The target was a DUF7344 domain-containing protein from Halobacteriales.

Target sequence: MGDTANDGGQLLVDLLEFLDAVASETLLSTSDSVFKLLGDEQRRHLVLYLTEQDTVTPLSRVALEITSRCNDTPYTDITPAEQERTRFRLEQEHLPRLADYDILSWSYGDDMVEPIPKTPFGGKENEA

Starting minibinder, 84 residues: MRRRRRIRRLMRKIMKKYKKKLRELIKEAVENGREEIVYKELLKIFVELIGEMLDSGFSHSEMIEVLFEVAEDLKEFIKERLKQ

A model of the two together, with the target as the first chain:
């Protein structure tokens, strides 16, 4: 699978197989969990941010980024209090919720957050 | 306006918007060979779609209907390109 580049036909086949899986009975049976998980705006930004990362990210950095995205505000305009409020919600609600769904491993007290894996064949990372 | 009629109008608008976004993503990915970006952008578009529906007050069944229609449209677009 790996690094066989420039095969647009294989990319299209892989995407078609992924979309068939998403449109399957599995989507219908699990969609309530997906909608609940994605019902919070901060958590939507969190999921997307963590799929963009390739390595662990400090929780303070995650808090800054999520605050920036949710408020459409540059980092320089974010106060320490705003960042701390986001960090609190990440620790008390969002990260535990993602861990409960097995999207990542995180425990209260961890200062580092794992990336969410990307896969070309789909799975939970593309919870549409 | 009655809720059902308002939501059906929003459903059509959202479907049109996101069908276009997804088709453009596929075209760009095939033309430019940006395979690794495709899945990241696909996730982003679907999360945005779900978020927009939730923020608009769609029911569970209404959201599933939109997701199904958008995904089927994209599948048909991909099938047509594979014939080429």
């Amino acid at each position: 699978m790996g690094d066989t580049a420039n095969d647009g036909g294989q990319l299209l086949v892989d995407l078609l197989e992924f979309l068939d899986a998403v449109a399957s009975e599995t989507l219908l049976s699990t969609s309530d969990s997906v909608f609940k998980l994605l019902g919070d705006e901060q958590r939507r930004h969190l999921v997307l941010y963590l799929t963009e990362q390739d390595t662990v990210t400090p929780l303070s950095r995650v808090a800054l980024e999520i605050t920036s995205r949710c408020n459409d505000t540059p980092y320089t305009d974010i106060t320490p209090a705003e960042q701390e409020r986001t960090r609190f919600r990440l620790e008390q609600e969002h990260l535990p919720r993602l861990a409960d769904y097995d999207i990542l491993s995180w425990s209260y007290g961890d200062d580092m957050v794992e990336p969410i894996p990307k896969t070309p064949f789909g799975g939970k990372e593309n919870e549409a | 306006m009655r809720r059902r009629r308002r939501i059906r109008r929003l459903m059509r608008k959202i479907m049109k918007k996101y069908k276009k976004k997804l088709r453009e993503l596929i075209k760009e990915a095939v033309e430019n060979g940006r395979e690794e970006i495709v899945y990241k952008e696909l996730l982003k578009i679907f999360v945005e779609l779900i978020g927009e529906m939730l923020d608009s007050g769609f029911s569970h069944s209404e959201m599933i209907e939109v997701l199904f229609e958008v995904a089927e449209d994209l599948k048909e677009f991909i099938k047509e390109r594979l014939k080429q």

All structures and binding outcomes described here were computed rather than measured.

## Round 1: E35I, V38A, F46Y, K75Y

On binder helix 2, E35 touched target L11 near the like-charged D14, V38 touched target L15, and F46 had no steady partner. On helix 3, K75 lay against target L16 and L19 and formed a salt bridge with D20. The variant carrying E35I, V38A, F46Y and K75Y was predicted to perform worse than the parent sequence and was dropped. It could not be placed reliably on the target, so losing the salt bridge was only one possible cause.

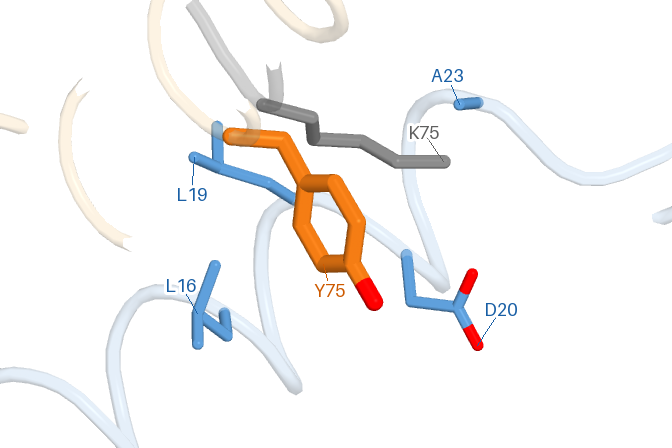
Binder edit K75Y, with the old side chain gray, the new one orange, and target L16, L19, D20 and A23 blue. These views use one predicted model apiece and draw its polar contacts as dashes; the text goes by what most predictions agree on, which may be fewer bonds.

## Round 2: A29Q, L54I, L74I, I78L

These edits replaced binder residues that grazed target L11 (A29) or rested on target L38 (L54), L19 (L74) and L12 (I78). With all four, the modelled binder appeared to bind about as tightly, and the parent sequence stayed. Binder I54 added target F35 and G39, I74 kept its partner, L78 shifted to target L15 and L16, and Q29 had no steady contact. Exchanges between leucine and isoleucine seemed tolerable here.

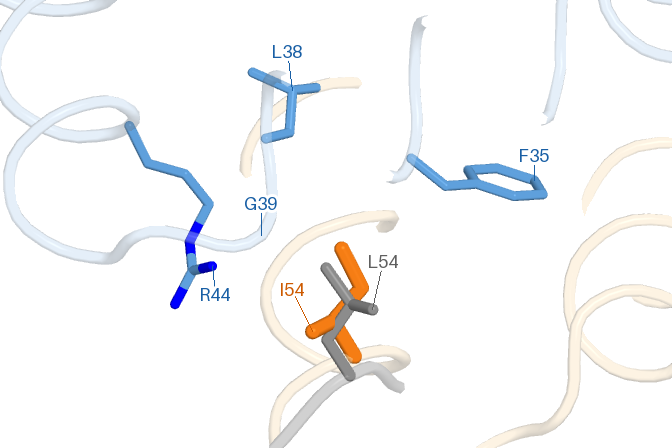
Binder edit L54I with target F35, L38, G39 and R44.

## Round 3: Y39T, L42F, L67K, E72D

Before these edits, binder Y39, L42 and L67 touched target L15, F18 and F35, respectively, while E72 had no regular partner. Scoring the variant suggested poorer predicted binding, and it was discarded. No dependable complex emerged. Placing a charged lysine against the nonpolar ring of target F35 was a plausible cost, though it was not tested alone.

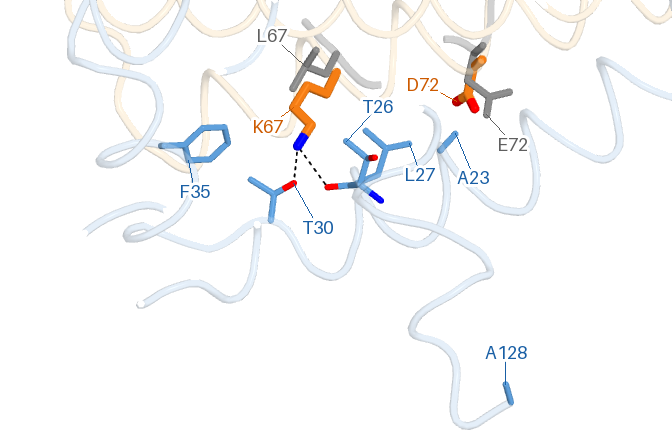
Binder edits L67K and E72D with target A23, T26, L27 and F35.

## Round 4: Y39F, K44Y, K75R, I78V

Binder Y39 met target L15, K44 met target L48, and I78 met target L12, while K75 spanned target L16, L19 and D20. With all four replaced, affinity was expected to decrease, so the parent sequence was kept. The binding geometry was too uncertain to explain the loss, which came although three of the edits were chemically conservative.

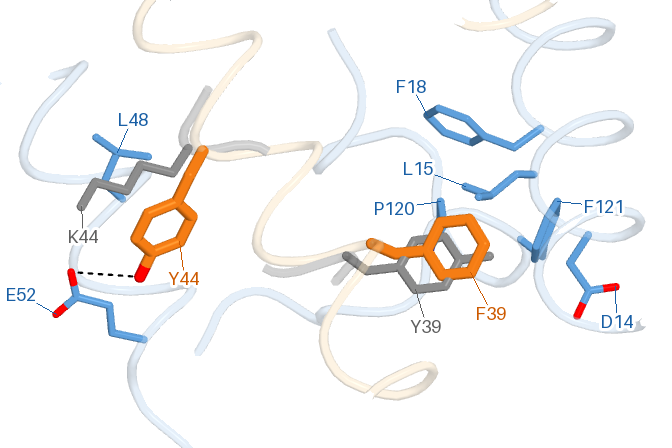
Binder edits Y39F and K44Y with target L15, F18, L48, P120 and F121.

## Round 5: I64R

Binder I64, on helix 3, rested against target S31 and F35. Given I64R alone, the binder was predicted to bind far better, and this variant became the parent sequence.

The arginine retained both contacts, reached target T26, and formed a hydrogen bond with target S31 and a salt bridge with target D32. It probably suited this site because an aromatic ring lay beside polar and acidic groups. Arginine's hydrocarbon stem can cover a ring much as isoleucine does, while its positive tip supplies interactions that isoleucine cannot.

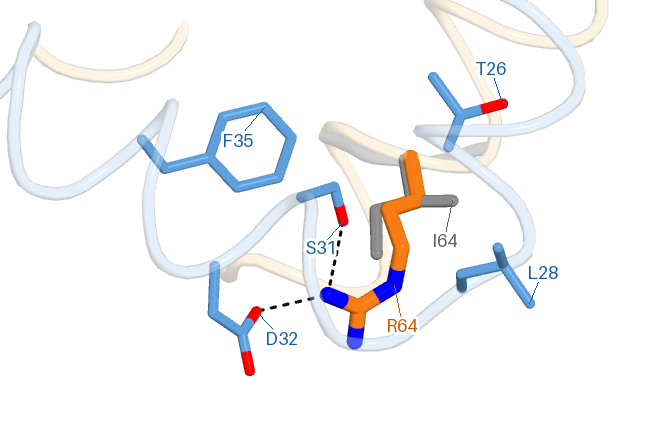
Binder edit I64R with target T26, L28, S31, D32 and F35.

## Round 6: I50M, F68A, E72D, I78V

Binder I50 touched target F35 and L38, F68 touched target L27, E72 grazed target A23, and I78 touched target L12 and L16. The edited variant was predicted to perform worse than the parent sequence and was set aside. Binder M50 and V78 kept their predecessors' partners, but A68 and D72 had none, and K75 slipped off target L19. Removing the ring at binder position 68 may have left nonpolar surface uncovered.

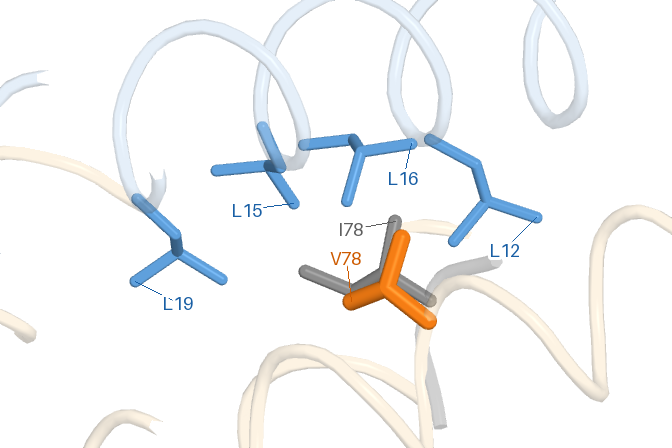
Binder edit I78V with target L12, L15, L16 and L19.

## Round 7: K40R, H60N

Binder K40 brushed target T51 and K118, while H60 hydrogen-bonded to target D32 and leaned on F35. With K40R and H60N, the modelled binder appeared to bind less tightly, and neither edit was kept. Binder N60 preserved both interactions, but R40 pressed against the like-charged target K118, and some contacts with target G9 and L12 disappeared. Charge repulsion or the smaller surface of asparagine could have contributed.

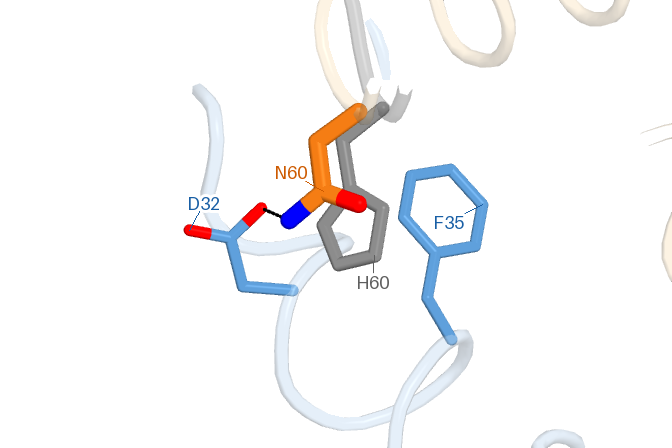
Binder edit H60N with target D32 and F35.

## Round 8: Y39E, L42R, L43I, L54Y

Along binder helix 2, Y39 touched target L15, P120 and F121, L42 touched target F18, and L43 touched target T51. Binder L54 skimmed target F35, L38, G39 and R44. Scoring the four edits suggested poorer predicted binding, and the parent sequence stood.

Binder E39 only grazed target K118, I43 moved onto that same lysine, R42 stayed on target F18, and Y54 met target F35 and G39. Introducing two charges along a largely nonpolar surface was a likely penalty.

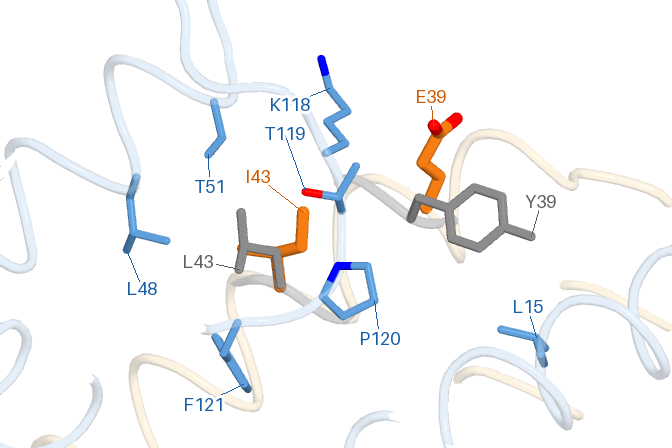
Binder edits Y39E and L43I with target L15, T51, K118, P120 and F121.

## Round 9: L43F, E48Y

Binder L43 touched target T51, whereas binder E48 had no steady contact. With L43F and E48Y, affinity was expected to fall, and the pair was not adopted. Yet binder F43 reached target V47, L48, T51, P120 and F121, and binder Y48 met target L48. Farther away, binder V30 and I78 lost target L12, and L82 lost target G9. Those losses may have outweighed the local gains, but neither edit could be singled out.

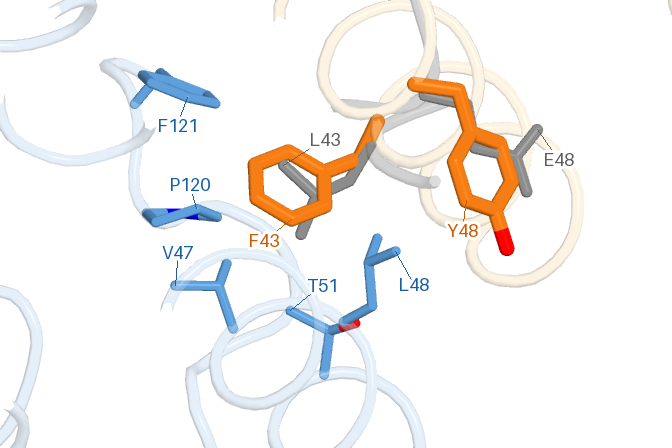
Binder edits L43F and E48Y with target V47, L48, T51, P120 and F121.

## Round 10: H60N, L67M

Binder H60 engaged target D32 and F35, and L67 lay against target T26 and F35. Given H60N and L67M, the binder was predicted to bind worse, and both were dropped. Binder N60 again kept its partners, but M67 lost target F35 and R64 lost its hydrogen bond to target S31. The fit around that patch had probably loosened. H60N had now appeared in two setbacks, though never alone.

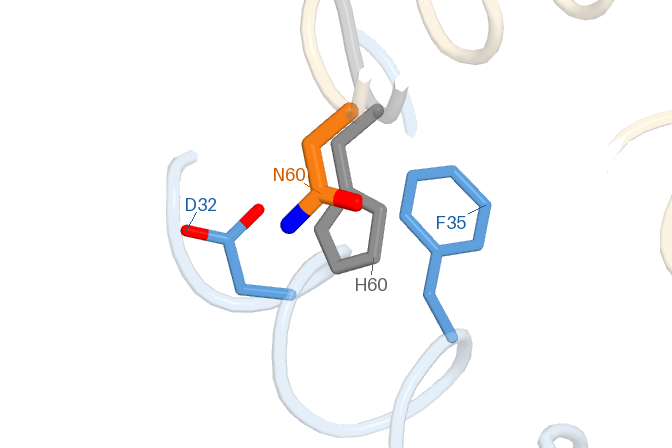
Binder edit H60N beside target D32 and F35.

## Round 11: I26N

On binder helix 1, I26 made only glancing contact with target L12 and L15. The I26N variant was predicted to perform worse than the parent sequence and was not retained. The asparagine had no steady partner, and binder K79 lost target L16. Despite its marginal contact, isoleucine may have sheltered the edge of the leucine patch or supported the binder's own helices, roles for which a small polar residue is poorly suited.

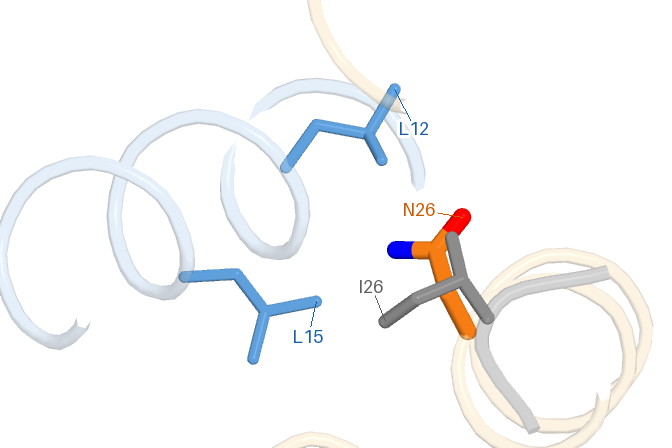
Binder edit I26N with target L12 and L15.

## Round 12: E48L, F68L

Binder E48 lacked a regular partner, and F68 rested on target L27. With E48L and F68L, the modelled binder appeared to bind less tightly, leaving the parent sequence unchanged. Binder L48 found no steady contact, L68 touched target A23 instead of L27, and some contacts with target G9 and L12 were lost. As in round 6, losing the ring against target L27 was a plausible but unisolated cause.

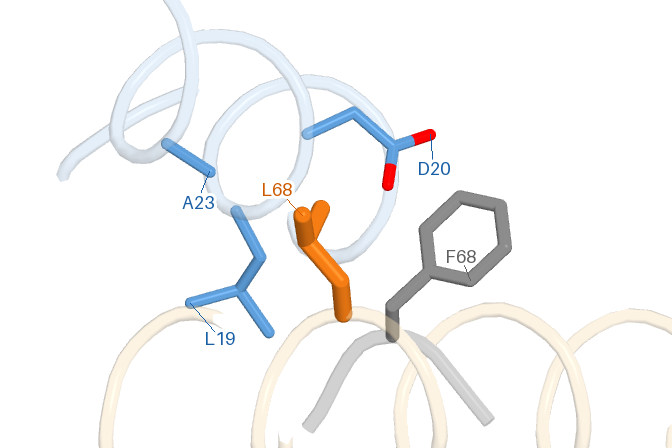
Binder edit F68L with target L19, D20 and A23, the old binder overlaid on the new pose.

## Round 13: A71I, K79R

On binder helix 3, A71 scarcely reached target L19, and K79 touched target L16. Scoring A71I with K79R suggested better predicted binding, and both entered the parent sequence. Binder I71 now sat against target L19, while R79 kept target L16. The larger hydrophobic side chain probably filled space that alanine had left open, although the arginine could also have helped.

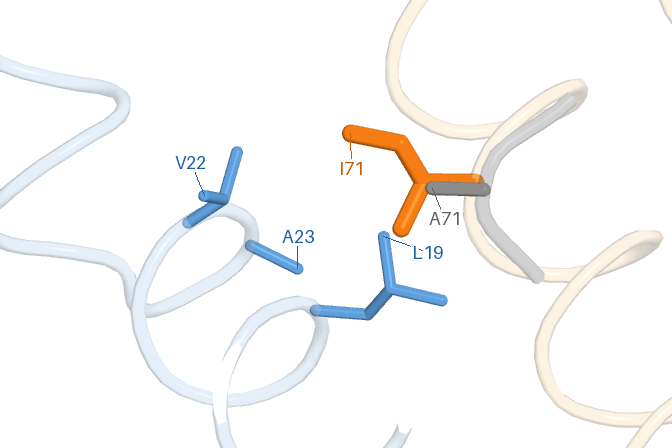
Binder edit A71I with target L19, V22 and A23.

## Round 14: K40R, L43F, K44R, L54T

Binder K40 brushed target T51 and E52, while L43, K44 and L54 touched target T51, L48 and L38, respectively. With these four edits, affinity was expected to increase, and all were carried forward.

Binder F43 nestled among target V47, L48, T51, P120 and F121. Binder R44 kept target L48, T54 met target G39, and R40 had no steady contact. Binder helix 3 also gained contacts with target A23 and T26. The broad packing of the new ring was an attractive explanation, but L43F and K40R had each appeared in a losing variant, so any benefit apparently depended on the surrounding sequence.

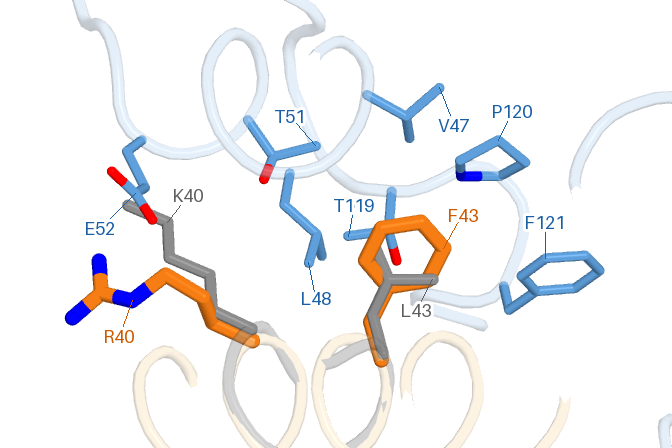
Binder edits L43F and K40R with target V47, L48, T51, E52, P120 and F121.

## Round 15: I71P

Binder I71 now touched target L19, V22 and A23. Given I71P, the binder was predicted to bind worse, so isoleucine stayed. Proline made no steady contact, and binder F46, R64 and F68 lost target L19, T26 and A23, respectively. Proline lacks the backbone hydrogen bond donor that a helix relies on, so it probably distorted helix 3 as well as removing hydrophobic bulk.

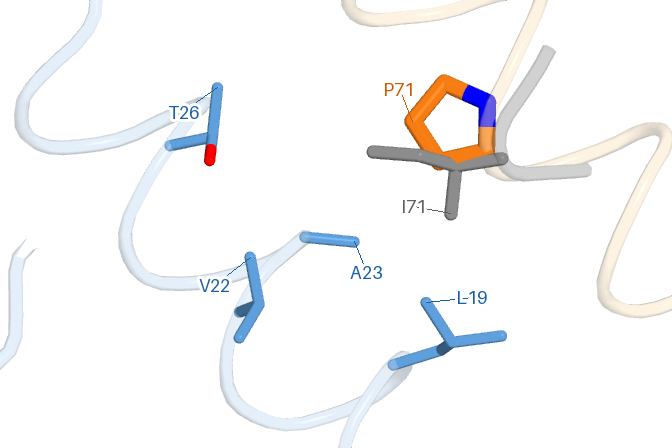
Binder edit I71P with target L19, V22, A23 and T26.

## Round 16: L42Y, F43Q, M63F, K75Y

Binder L42 touched target F18, F43 occupied the patch around target L48 and F121, and M63 touched target F35. Binder K75 lay across target L16 and L19 and paired with D20. The edited variant was predicted to perform far worse than the parent sequence and was rejected. Its position on the target was uncertain. Losing the ring at 43, losing the salt bridge and crowding by larger side chains were all possible causes.

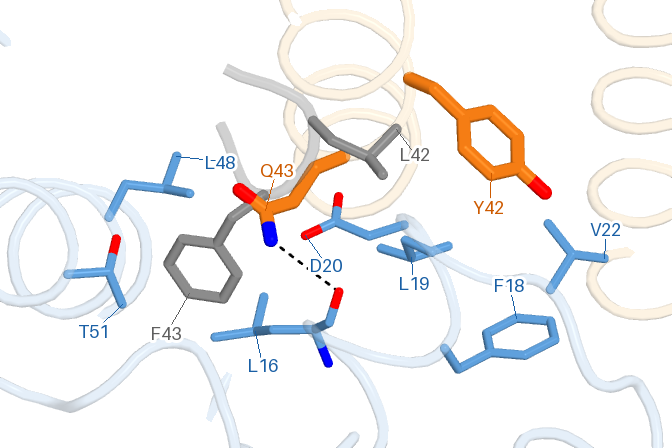
Binder edits F43Q and L42Y with target F18, L19, V22, L48 and T51.

## Round 17: E35Q, L82M

Binder E35 touched target L11 near the acidic D14, and L82 touched target G9, L12 and V13. With E35Q and L82M, the modelled binder appeared to bind about as tightly, and the parent sequence was retained. Binder Q35 kept target L11 without the like-charge pairing, while M82 held only target L12. A small electrostatic gain may have offset lost packing, or neither mattered much.

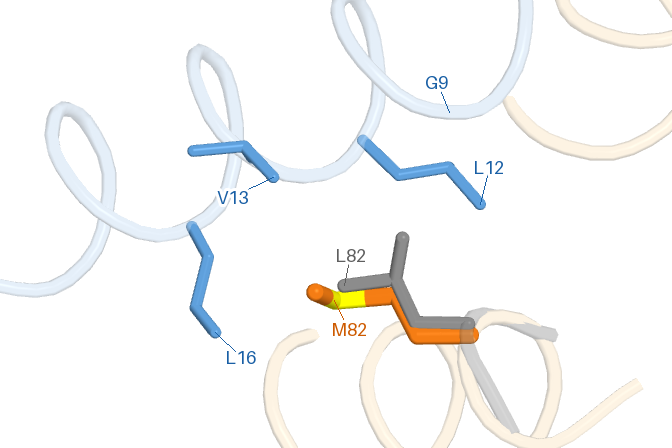
Binder edit L82M with target G9, L12, V13 and L16.

## What the predictions favored

The best design came from round 14. It carried K40R, L43F, K44R, L54T, I64R, A71I and K79R, and was predicted to bind far better than the start, with a confidently modelled interface.

Final sequence: MRRRRRIRRLMRKIMKKYKKKLRELIKEAVENGREEIVYRELFRIFVELIGEMTDSGFSHSEMREVLFEVIEDLKEFIRERLKQ

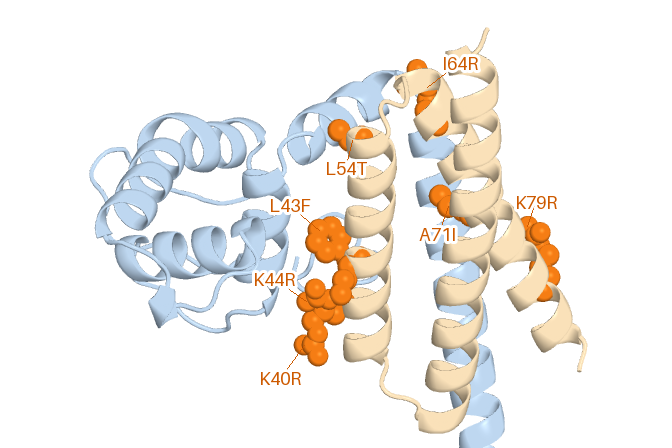
The final complex, with the target pale blue, the binder pale orange, and side chains that differ from the start as orange spheres.

The predictions favored a broad hydrophobic face on binder helices 2 and 3, supported by complementary charges. The clearest preference was arginine at binder position 64, covering target F35 while bonding to S31 and D32. Binder I50, H60, M63 and L67 surrounded the same ring. Salt bridges also joined binder K75 to target D20 and binder D55 to target R44, though D55 was never varied.

On the weaker evidence of combined edits, the predictions favored isoleucine at binder position 71 against target L19, phenylalanine at 68 against target L27, and, in the final context, phenylalanine at 43 against target L48, P120 and F121. Binder Y39 and L42 supplied uncharged bulk over target L15 and F18, while V30, I78 and L82 covered target L12.

The predictions argued most directly against proline at binder position 71 and asparagine at 26. Charges at 39, 42 or 67, smaller residues at 60 or 68, and replacements of K75 appeared only in variants predicted to bind worse, though always alongside other edits.